# Fitting an antibody to a mixed surface on V-type ATP synthase subunit F

The site on this bacterial protein poses a chemical problem: hydrophobic side chains lie among charged and polar ones. A binder must cover the greasy patches without stranding polar groups that would otherwise pair with water.

The target sequence: MKIAVIGPESGIIPFRAIGGDTYAVGEKPDEIVREVLGRDYGIVFITEDTINRLEDRKIIMETEINVVPIPGVGGETGFGRERIRELIKRAVGVDLGGEK

The starting antibody Fv: VH: QVQLVQSGAEVKKPGSSVKVSCKASGGSFSDSIIGWVRQAPGQGLEWVGSVIPATGFANYARKFQGRVTITADKSSNIAYMELTSLRFEDTAVYYCARYTREYDDDDDDDYGTITPVWGQGTTVTVSS VL: QSALTQPPSASGSPGQSVTISCTGTYNLSSKKGSLSWYQQHAGKVPKLMIFEFNKRASGVPDRFSGSKSGNTASLTVSGLQAEDEADYYCSSFAWRIALPVFGGGTKLTVL

Backbone model:
């Protein structure tokens, strides 16, 4: 199963560190999100702030790809890297971190 | 069995803020999503935003971003919608809705039943 | 623009059937969503009539039925009665991003 993560640079760093396909986005993420959802991914994780920045959220409704919102790292949510790894592990049924 | 009870009607001046509450009774917000939908006089239903109480994720309609904050307190089963910088066109009835997914014993597909429960509505009038 | 498009009005005489359409700009058959129909009388909260495209909510008469074909869902009201005069909304819900979507509504008039 092919996995991608979309978010601001700070939100994708933990996934890049474990070798995941990552896509950095800024204030207007629509083009990148649409492009990634046009690829052969089985699951795509998108940071919550990126979802709220989308001008056209219908691109998420239109895709057959499993889209999973994740919290940002280091934001007001306070989620750490380990918590985000646990969310991904539940979604895909594997430990992507390589660390224990 | 779950009922949603919203706070009472509000009359506000332009430029002010309003905070509407929505309390679940007879159940909890666990495993649910709380949506806020408004209806201006003579108009259709318009989504304002939603919150997932379990994670704290809030999703806002673009029209309201920057002016709305939606939160939920799992321990009290109260959700809130705060709308700032009020305008005359914000005059509407504001509904909360609790969305849940349930599967029956014979349902092994990926679809669940989504059967929302609606609050009674809170009228917000913006008037000078 | 709305992701769900409904005609603004529909009408029929008592005893006739009326069908209200709801056309999406996205795949209504997605396993992550479903489509519902609400009835709203003036001054009242919306009432769930149909869920999952064609299932009647508890207490809803058999004369209310739903169907889908392609990107279009339909609500059919047969044996039209005076109390069926109301606004009707289709709605979809994208659970994974907590997003309800509403059609613009259809005012059903009973002639």
């Amino acid at each position: 199963m092919k996995i991608a993560v979309i978010g601001p640079e700070s939100g994708i760093i933990p996934f890049r560190a474990i070798g995941g396909d990552t896509y950095a986005v800024g204030e207007k993420p629509d083009e990148i999100v649409r492009e990634v959802l046009g690829r052969d991914y089985g699951i795509v994780f998108i940071t919550e702030d990126t979802i709220n920045r989308l001008e056209d959220r219908k691109i998420i409704m239109e895709t057959e790809i499993n889209v999973v919102p994740i919290p940002g790292v280091g934001g007001e949510t306070g989620f750490g890297r380990e918590r985000i790894r646990e969310l991904i592990k539940r979604a895909v049924g594997v430990d992507l971190g390589g660390e224990k | 069995q779950v009922q949603l009870v919203q706070s009472g009607a509000e009359v506000k001046k332009p430029g002010s803020s309003v905070k509407v509450s929505c309390k679940a009774s007879g159940g909890s917000f666990s495993d649910s999503i709380i949506g806020w939908v408004r209806q201006a006089p003579g108009q259709g239903l318009e989504w304002v935003g939603s919150v997932i109480p379990a994670t704290g994720f809030a999703n806002y309609a673009r029209k309201f971003q920057g002016r709305v904050t939606i939160t939920a307190d799992k321990s009290s089963n109260i959700a809130y919608m705060e709308l700032t910088s009020l305008r005359f066109e914000d005059t509407a009835v504001y509904y909360c809705a609790r969305y849940t997914r349930e599967y029956d014993d014979d349902d092994d597909d990926d679809y669940g039943t989504i059967t929302p429960v609606w609050g009674q509505g809170t009228t917000v009038t913006v008037s000078s | 623009q709305s992701a769900l498009t409904q005609p603004p009005s529909a009408s029929g005489s008592p005893g006739q059937s009326v069908t209200i359409s709801c056309t999406g700009t996205y795949n209504l058959s997605s396993k992550k969503g479903s489509l519902s129909w609400y009835q709203q009388h003036a001054g009242k909260v919306p009432k769930l009539m149909i869920f999952e495209f064609n299932k009647r909510a508890s207490g809803v008469p058999d004369r209310f039925s739903g169907s889908k074909s392609g990107n279009t869902a339909s609500l059919t009201v047969s044996g039209l009665q005076a109390e069926d005069e109301a606004d009707y909304y289709c709605s979809s819900f994208a659970w994974r991003i907590a997003l309800p979507v509403f059609g613009g509504g259809t005012k059903l008039t009973v002639l």

All structures and binding outcomes here come from computation, and none is a measurement. Numbering runs sequentially along each chain, not by an antibody scheme. Binder residues are marked heavy or light; unmarked residues are the target's.

At the start, heavy CDR-H2 and the adjoining framework meet Glu48, Ile51, Asn52, Arg57 and Pro69, while the light chain gathers around Met61. Each design is made from the best so far, called the parent, and compared with it.

## Light Ile97→Met

Light Ile97, in CDR-L3, rests against Ile51 and Ile60. Does methionine here make a better or a worse binder?

A far worse one, by prediction, with no reliable pose. Both residues are hydrophobic, so isoleucine's compact, branched shape may be what matters. The parent stays.

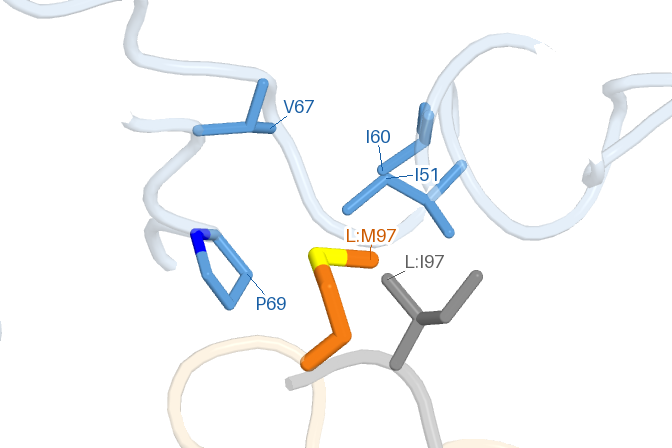
Light Ile97→Met near Ile51, Ile60, Val67 and Pro69, with the old side chain gray, the new one orange and target residues blue. These views use one predicted model apiece and draw its polar contacts as dashes; the discussion ignores those that don't recur across predictions.

## Heavy Phe57→Met + light Ser30→Trp + light Ser92→Asn

Heavy Phe57, in CDR-H2, covers Glu48, Ile51 and Pro69. Light Ser30 grazes Glu64, and light Ser92 grazes Met61. What do these mutations do to affinity?

They sharply reduce predicted affinity and are dropped. The complex cannot be placed with confidence. Losing the aromatic ring or crowding in tryptophan could hurt, but neither is tested alone.

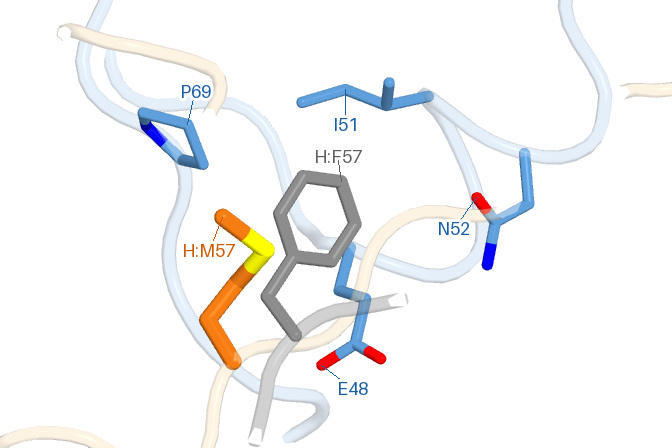
Heavy Phe57→Met with Glu48, Ile51, Asn52 and Pro69.

## Light Tyr26→Ile + light Ala94→Ile + light Ile97→Gly

Light Tyr26, in CDR-L1, lies against Met61 and Glu62. In CDR-L3, light Ala94 touches Met61, and light Ile97 meets Ile51 and Ile60. How does this design bind compared with the parent?

Far more weakly in the model, which finds no convincing arrangement. Glycine removes a hydrophobic contact, though reshaping the surface around Met61 could also be responsible. The parent stays.

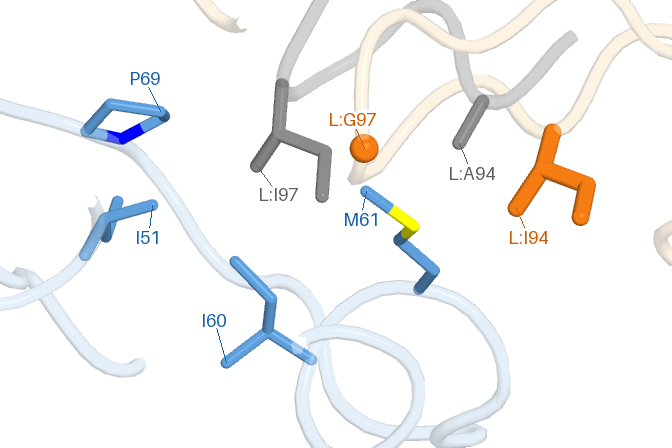
Light Ile97→Gly and light Ala94→Ile with Ile51, Ile60, Met61 and Pro69.

## Heavy Asn59→Leu

Heavy Asn59, in CDR-H2, hydrogen-bonds to Arg57. Would leucine bind less well?

No, it is predicted to bind better, and becomes the parent. Leucine nestles against Ile51, Asn52 and Arg57. Burying nonpolar surface, perhaps including arginine's hydrocarbon stem, seems worth more than the hydrogen bond.

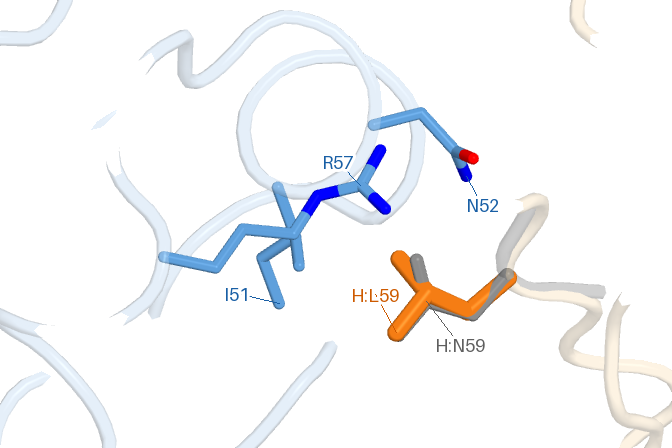
Heavy Asn59→Leu with Ile51, Asn52 and Arg57.

## Light Ile97→Met, revisited

Light Ile97 still contacts Ile51 and Ile60. With heavy Leu59 present, does methionine make a better or a worse binder?

Again a far worse one in the prediction, so isoleucine stays. Methionine lies on Val67 and Pro69 instead, and light Arg96 loses the hydrogen bond it makes to the Ile65 backbone in this parent. The flexible side chain apparently fails to hold the loop in place.

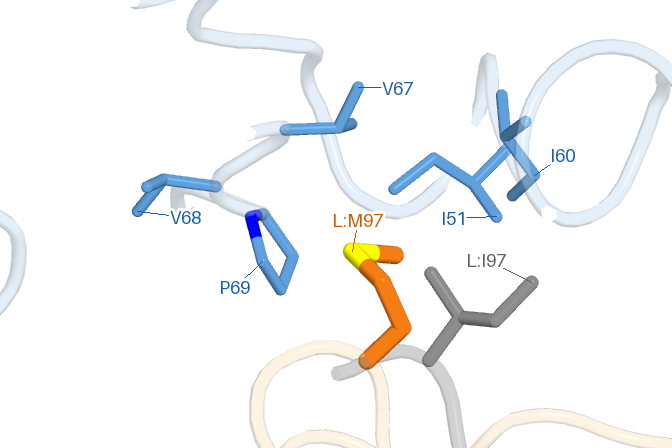
Light Ile97→Met with Ile51, Ile60, Val67, Val68 and Pro69.

## Light Gly33→Asn

Light Gly33, in CDR-L1, has no lasting target contact. What does asparagine do to affinity?

It leaves computed affinity about the same, and the parent stays. Asparagine touches Met61 and hydrogen-bonds to its backbone, while light Ser30 gains a bond to Glu64. These bonds may merely replace ones made with water.

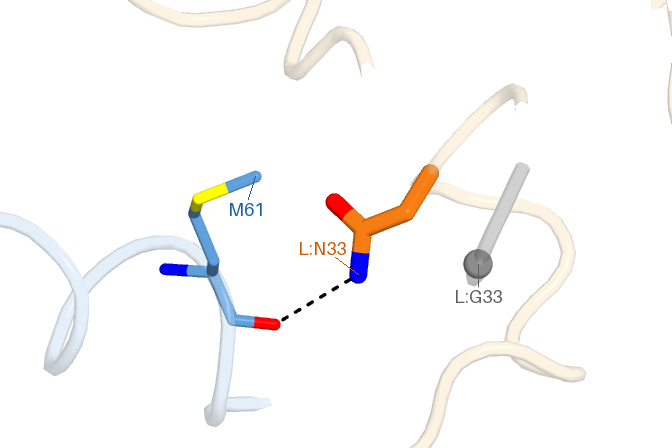
Light Gly33→Asn with Met61.

## Heavy Thr55→Val + light Arg96→Lys + light Ile97→Leu

Heavy Thr55, in CDR-H2, skims Glu48. Light Arg96 bonds to the Ile65 backbone, and light Ile97 sits on Ile51 and Ile60. How does this design compare with the parent?

Its predicted binding is far weaker, with no dependable pose, and it is dropped. Even conservative swaps alter branching and hydrogen bonding, but their effects cannot be separated here.

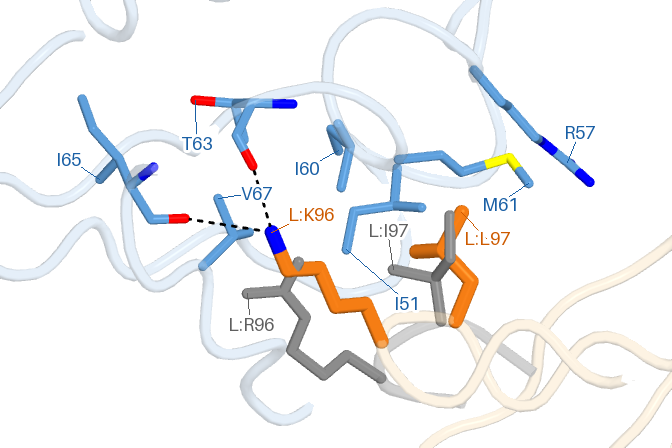
Light Arg96→Lys and light Ile97→Leu with Ile51, Ile60, Ile65, Val67 and nearby target residues.

## Heavy Asp110→Tyr

Heavy Asp110, in CDR-H3, makes no steady contact with the target. Would tyrosine bind less well?

No, it is expected to bind about as well, and the parent stays. Tyrosine finds no steady partner either, which probably explains the tolerance. The light Ser30 bond to Glu64 reappears without evident benefit.

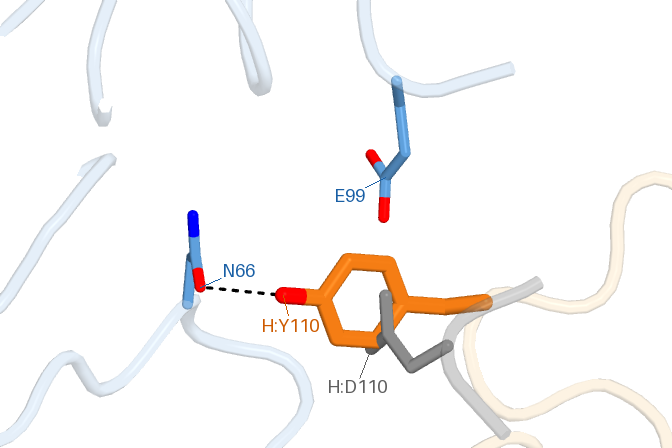
Heavy Asp110→Tyr with Asn66 and Glu99.

## Heavy Phe57→Tyr

Heavy Phe57 lies across Glu48, Ile51 and Pro69. Does adding a hydroxyl make a better or a worse binder?

A worse one, by prediction, so phenylalanine stays. Tyrosine keeps Glu48 and Pro69 but loses Ile51. Accommodating the polar hydroxyl may shift the ring off that hydrophobic partner.

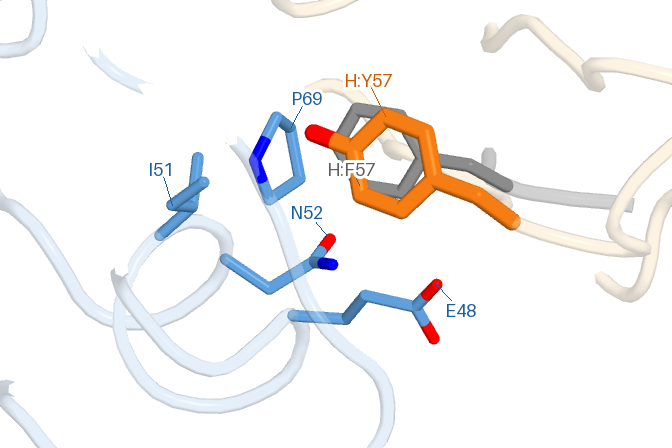
Heavy Phe57→Tyr with Glu48, Ile51, Asn52 and Pro69.

## Light Arg96→Leu

Light Arg96, in CDR-L3, donates a hydrogen bond to the Ile65 backbone. What does leucine do to affinity?

It lowers modelled affinity and is dropped. Leucine leans on Asn66 but cannot hydrogen-bond through its side chain, suggesting that this stretch of target needs a polar partner.

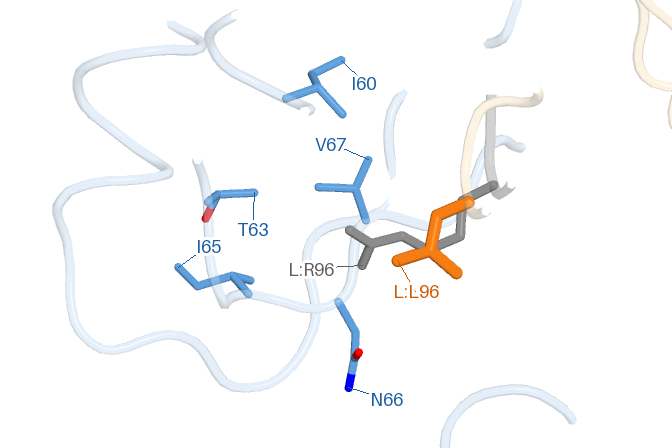
Light Arg96→Leu with Ile65, Asn66, Val67 and nearby target residues.

## Heavy Ala58→Tyr

Heavy Ala58, in CDR-H2, bonds to Asn52 through its own backbone. How does the tyrosine design bind compared with the parent?

More weakly, according to the prediction, so alanine stays. The backbone bond survives and the ring adds contact with Glu48, so the contacts do not explain the decline.

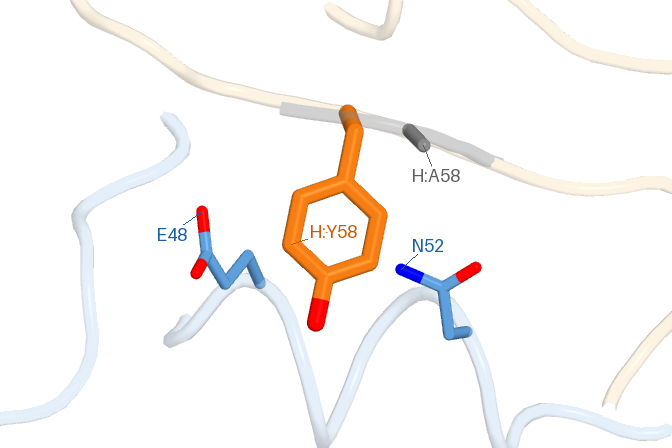
Heavy Ala58→Tyr with Glu48 and Asn52.

## Light Arg96→Gly

Light Arg96 still reaches the Ile65 backbone. Would glycine bind less well?

Yes, predicted binding is far weaker, and the parent stays. Glycine only brushes Val67 and Pro69. Heavy Leu59 also loses Ile51, and heavy Tyr60 and heavy Gln65 lose backbone-mediated bonds with Asn52. A looser CDR-L3 may unsettle both chains' grip.

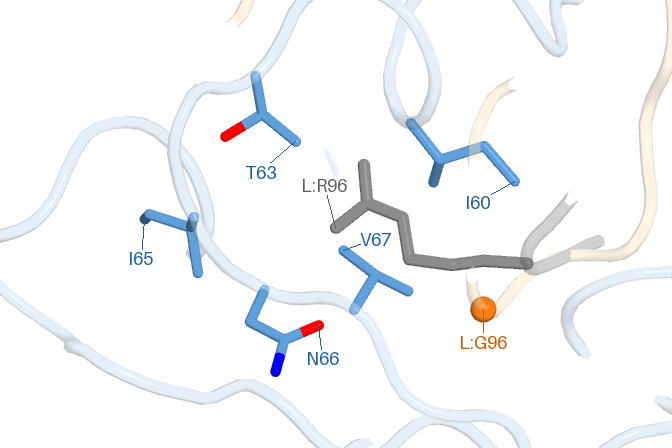
Light Arg96→Gly with Ile65, Asn66, Val67 and nearby target residues.

## Heavy Thr55→Asp + light Gly33→Asn + light Arg96→Gln

Heavy Thr55 skims Glu48, light Gly33 has no steady partner, and light Arg96 bonds to the Ile65 backbone. Does this combination make a better or a worse binder?

A better one in the model, and all three mutations carry forward. Heavy Asp55 forms a salt bridge with Arg90, despite sitting near the like-charged Glu48. Light Asn33 just reaches Met61. Light Gln96 hydrogen-bonds to Asn66 and the Val67 backbone and lies against Val67 and Ala91.

Elsewhere, heavy Ile52 meets Arg90, heavy Arg101 bonds to the Ala91 backbone, and light Ser30 bonds to Glu64. Engaging the helix around Arg90 plausibly helps, but no single mutation can take the credit; light Gly33→Asn alone made little difference earlier.

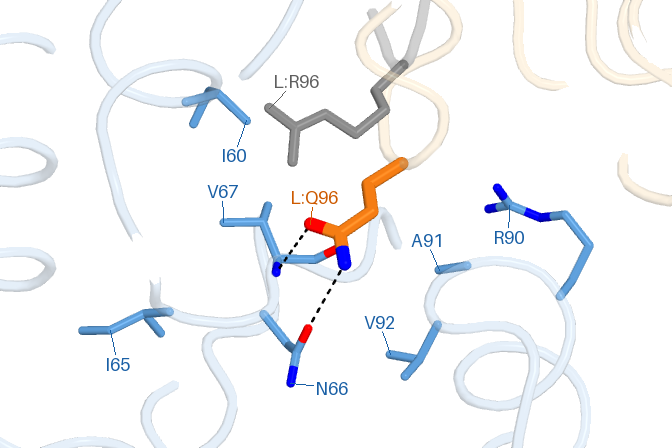
Light Arg96→Gln with Asn66, Val67, Arg90, Ala91 and nearby target residues.

## Heavy Asp55→Asn + light Tyr26→Asp + light Ala94→Leu

Heavy Asp55 pairs with Arg90 near Glu48. Light Tyr26 covers Met61 and Glu62, and light Ala94 touches Met61. What do these mutations do to affinity?

Predicted affinity falls steeply, no trustworthy pose emerges, and the parent stays. Possible causes include removing a salt bridge, placing an acid beside Glu62 and crowding Met61.

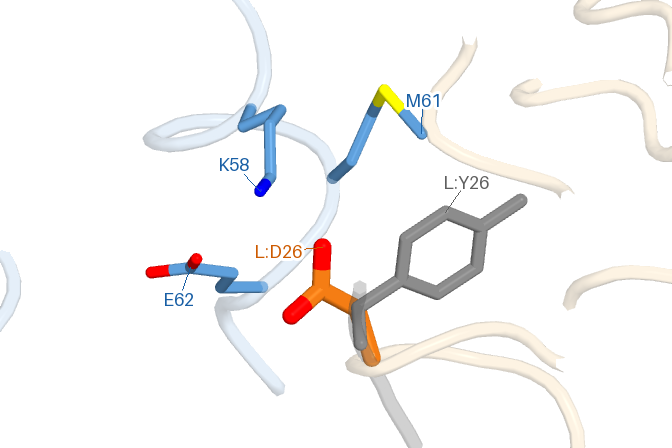
Light Tyr26→Asp with Lys58, Met61 and Glu62.

## Light Pro100→Ser

Light Pro100, in CDR-L3, has no steady target contact. How does the serine design compare with the parent?

It is predicted to bind more tightly and becomes the parent. Serine makes no steady contact either, but light Leu99 now meets Arg57, light Lys32 meets Ile65, and heavy Arg101 bonds to the Lys89 backbone. Releasing proline's backbone constraint may let the loops settle more closely.

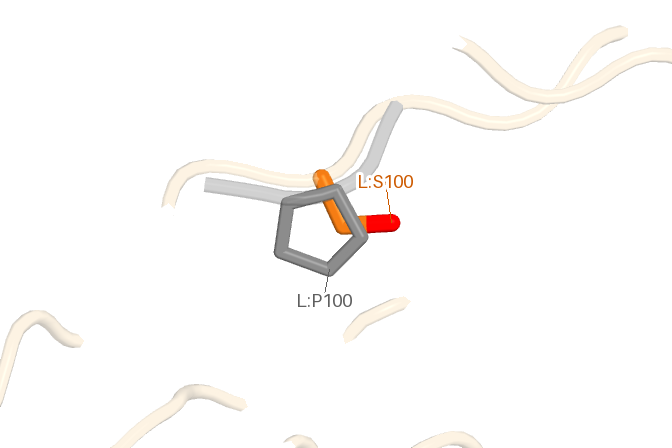
Light Pro100→Ser, with no target residue close enough to be drawn.

## Heavy Ile33→Asp

Heavy Ile33, in CDR-H1, only grazes Arg90. Would aspartate bind less well?

Yes, computed binding weakens, so isoleucine stays. Aspartate forms no salt bridge or other steady contact. Heavy Arg101 loses its bonds to the Lys89 and Ala91 backbones, and heavy Tyr111 loses its bond to Asn66. New CDR-L1 contacts with Glu62 and Thr63 do not compensate. The isoleucine may support CDR-H3.

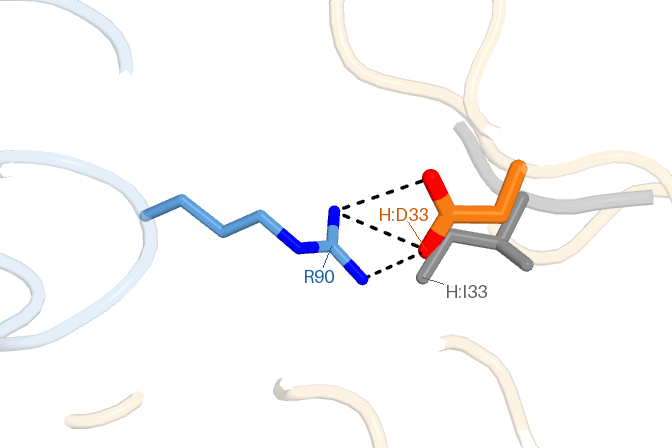
Heavy Ile33→Asp with Arg90.

## Light Ile97→Phe

Light Ile97 remains against Ile51 and Ile60. Does phenylalanine make a better or a worse binder?

A far worse one, by prediction, and it is dropped. The ring keeps both partners and adds Val67 and Pro69. However, heavy Phe57 loses Ile51, heavy Ile52 loses Arg90, and heavy Gln65 loses its bond to the Asn52 backbone. The extra bulk probably displaces the heavy chain.

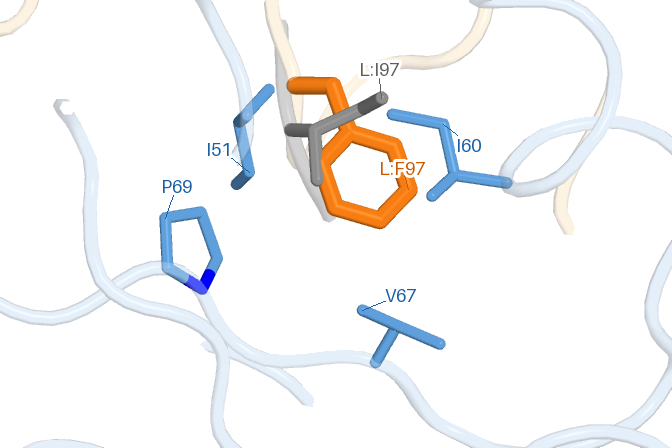
Light Ile97→Phe with Ile51, Ile60, Val67 and Pro69.

## The resulting design

The best design carries heavy Thr55→Asp + heavy Asn59→Leu + light Gly33→Asn + light Arg96→Gln + light Pro100→Ser. It is predicted to bind far better than the start, with a confidently modelled interface.

Its sequence: VH: QVQLVQSGAEVKKPGSSVKVSCKASGGSFSDSIIGWVRQAPGQGLEWVGSVIPADGFALYARKFQGRVTITADKSSNIAYMELTSLRFEDTAVYYCARYTREYDDDDDDDYGTITPVWGQGTTVTVSS VL: QSALTQPPSASGSPGQSVTISCTGTYNLSSKKNSLSWYQQHAGKVPKLMIFEFNKRASGVPDRFSGSKSGNTASLTVSGLQAEDEADYYCSSFAWQIALSVFGGGTKLTVL

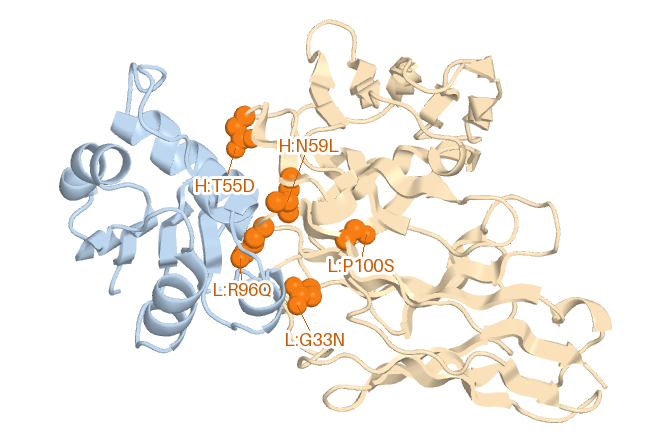
The whole final complex, target pale blue and binder pale orange, with side chains that differ from the start as orange spheres.

## What this target wants

The predictions favor closely fitted hydrophobic side chains around Ile51: heavy Phe57, heavy Leu59 and light Ile97. Every design replacing light Ile97 fares far worse, although only methionine and phenylalanine are tested alone. Met61 is covered by light Tyr26, light Ala94, light Leu99 and light Val101, whose separate contributions remain untested.

Around this core, the predictions favor polar partners, often for the target's backbone. Light Gln96 engages Asn66 and Val67, heavy Arg101 holds the backbone from Lys89 to Ala91, and heavy Ala58, heavy Tyr60 and heavy Gln65 bond with Asn52. The case for heavy Asp55 is less clear, since its salt bridge is absent from the final model while Glu48 remains close.

Residues with little or no target contact matter too: the predictions favor serine over proline at light 100 and isoleucine over aspartate at heavy 33. They argue against tyrosine at heavy 57 or 58, leucine or glycine at light 96, and extra bulk at light 97, where added contacts come at the expense of others.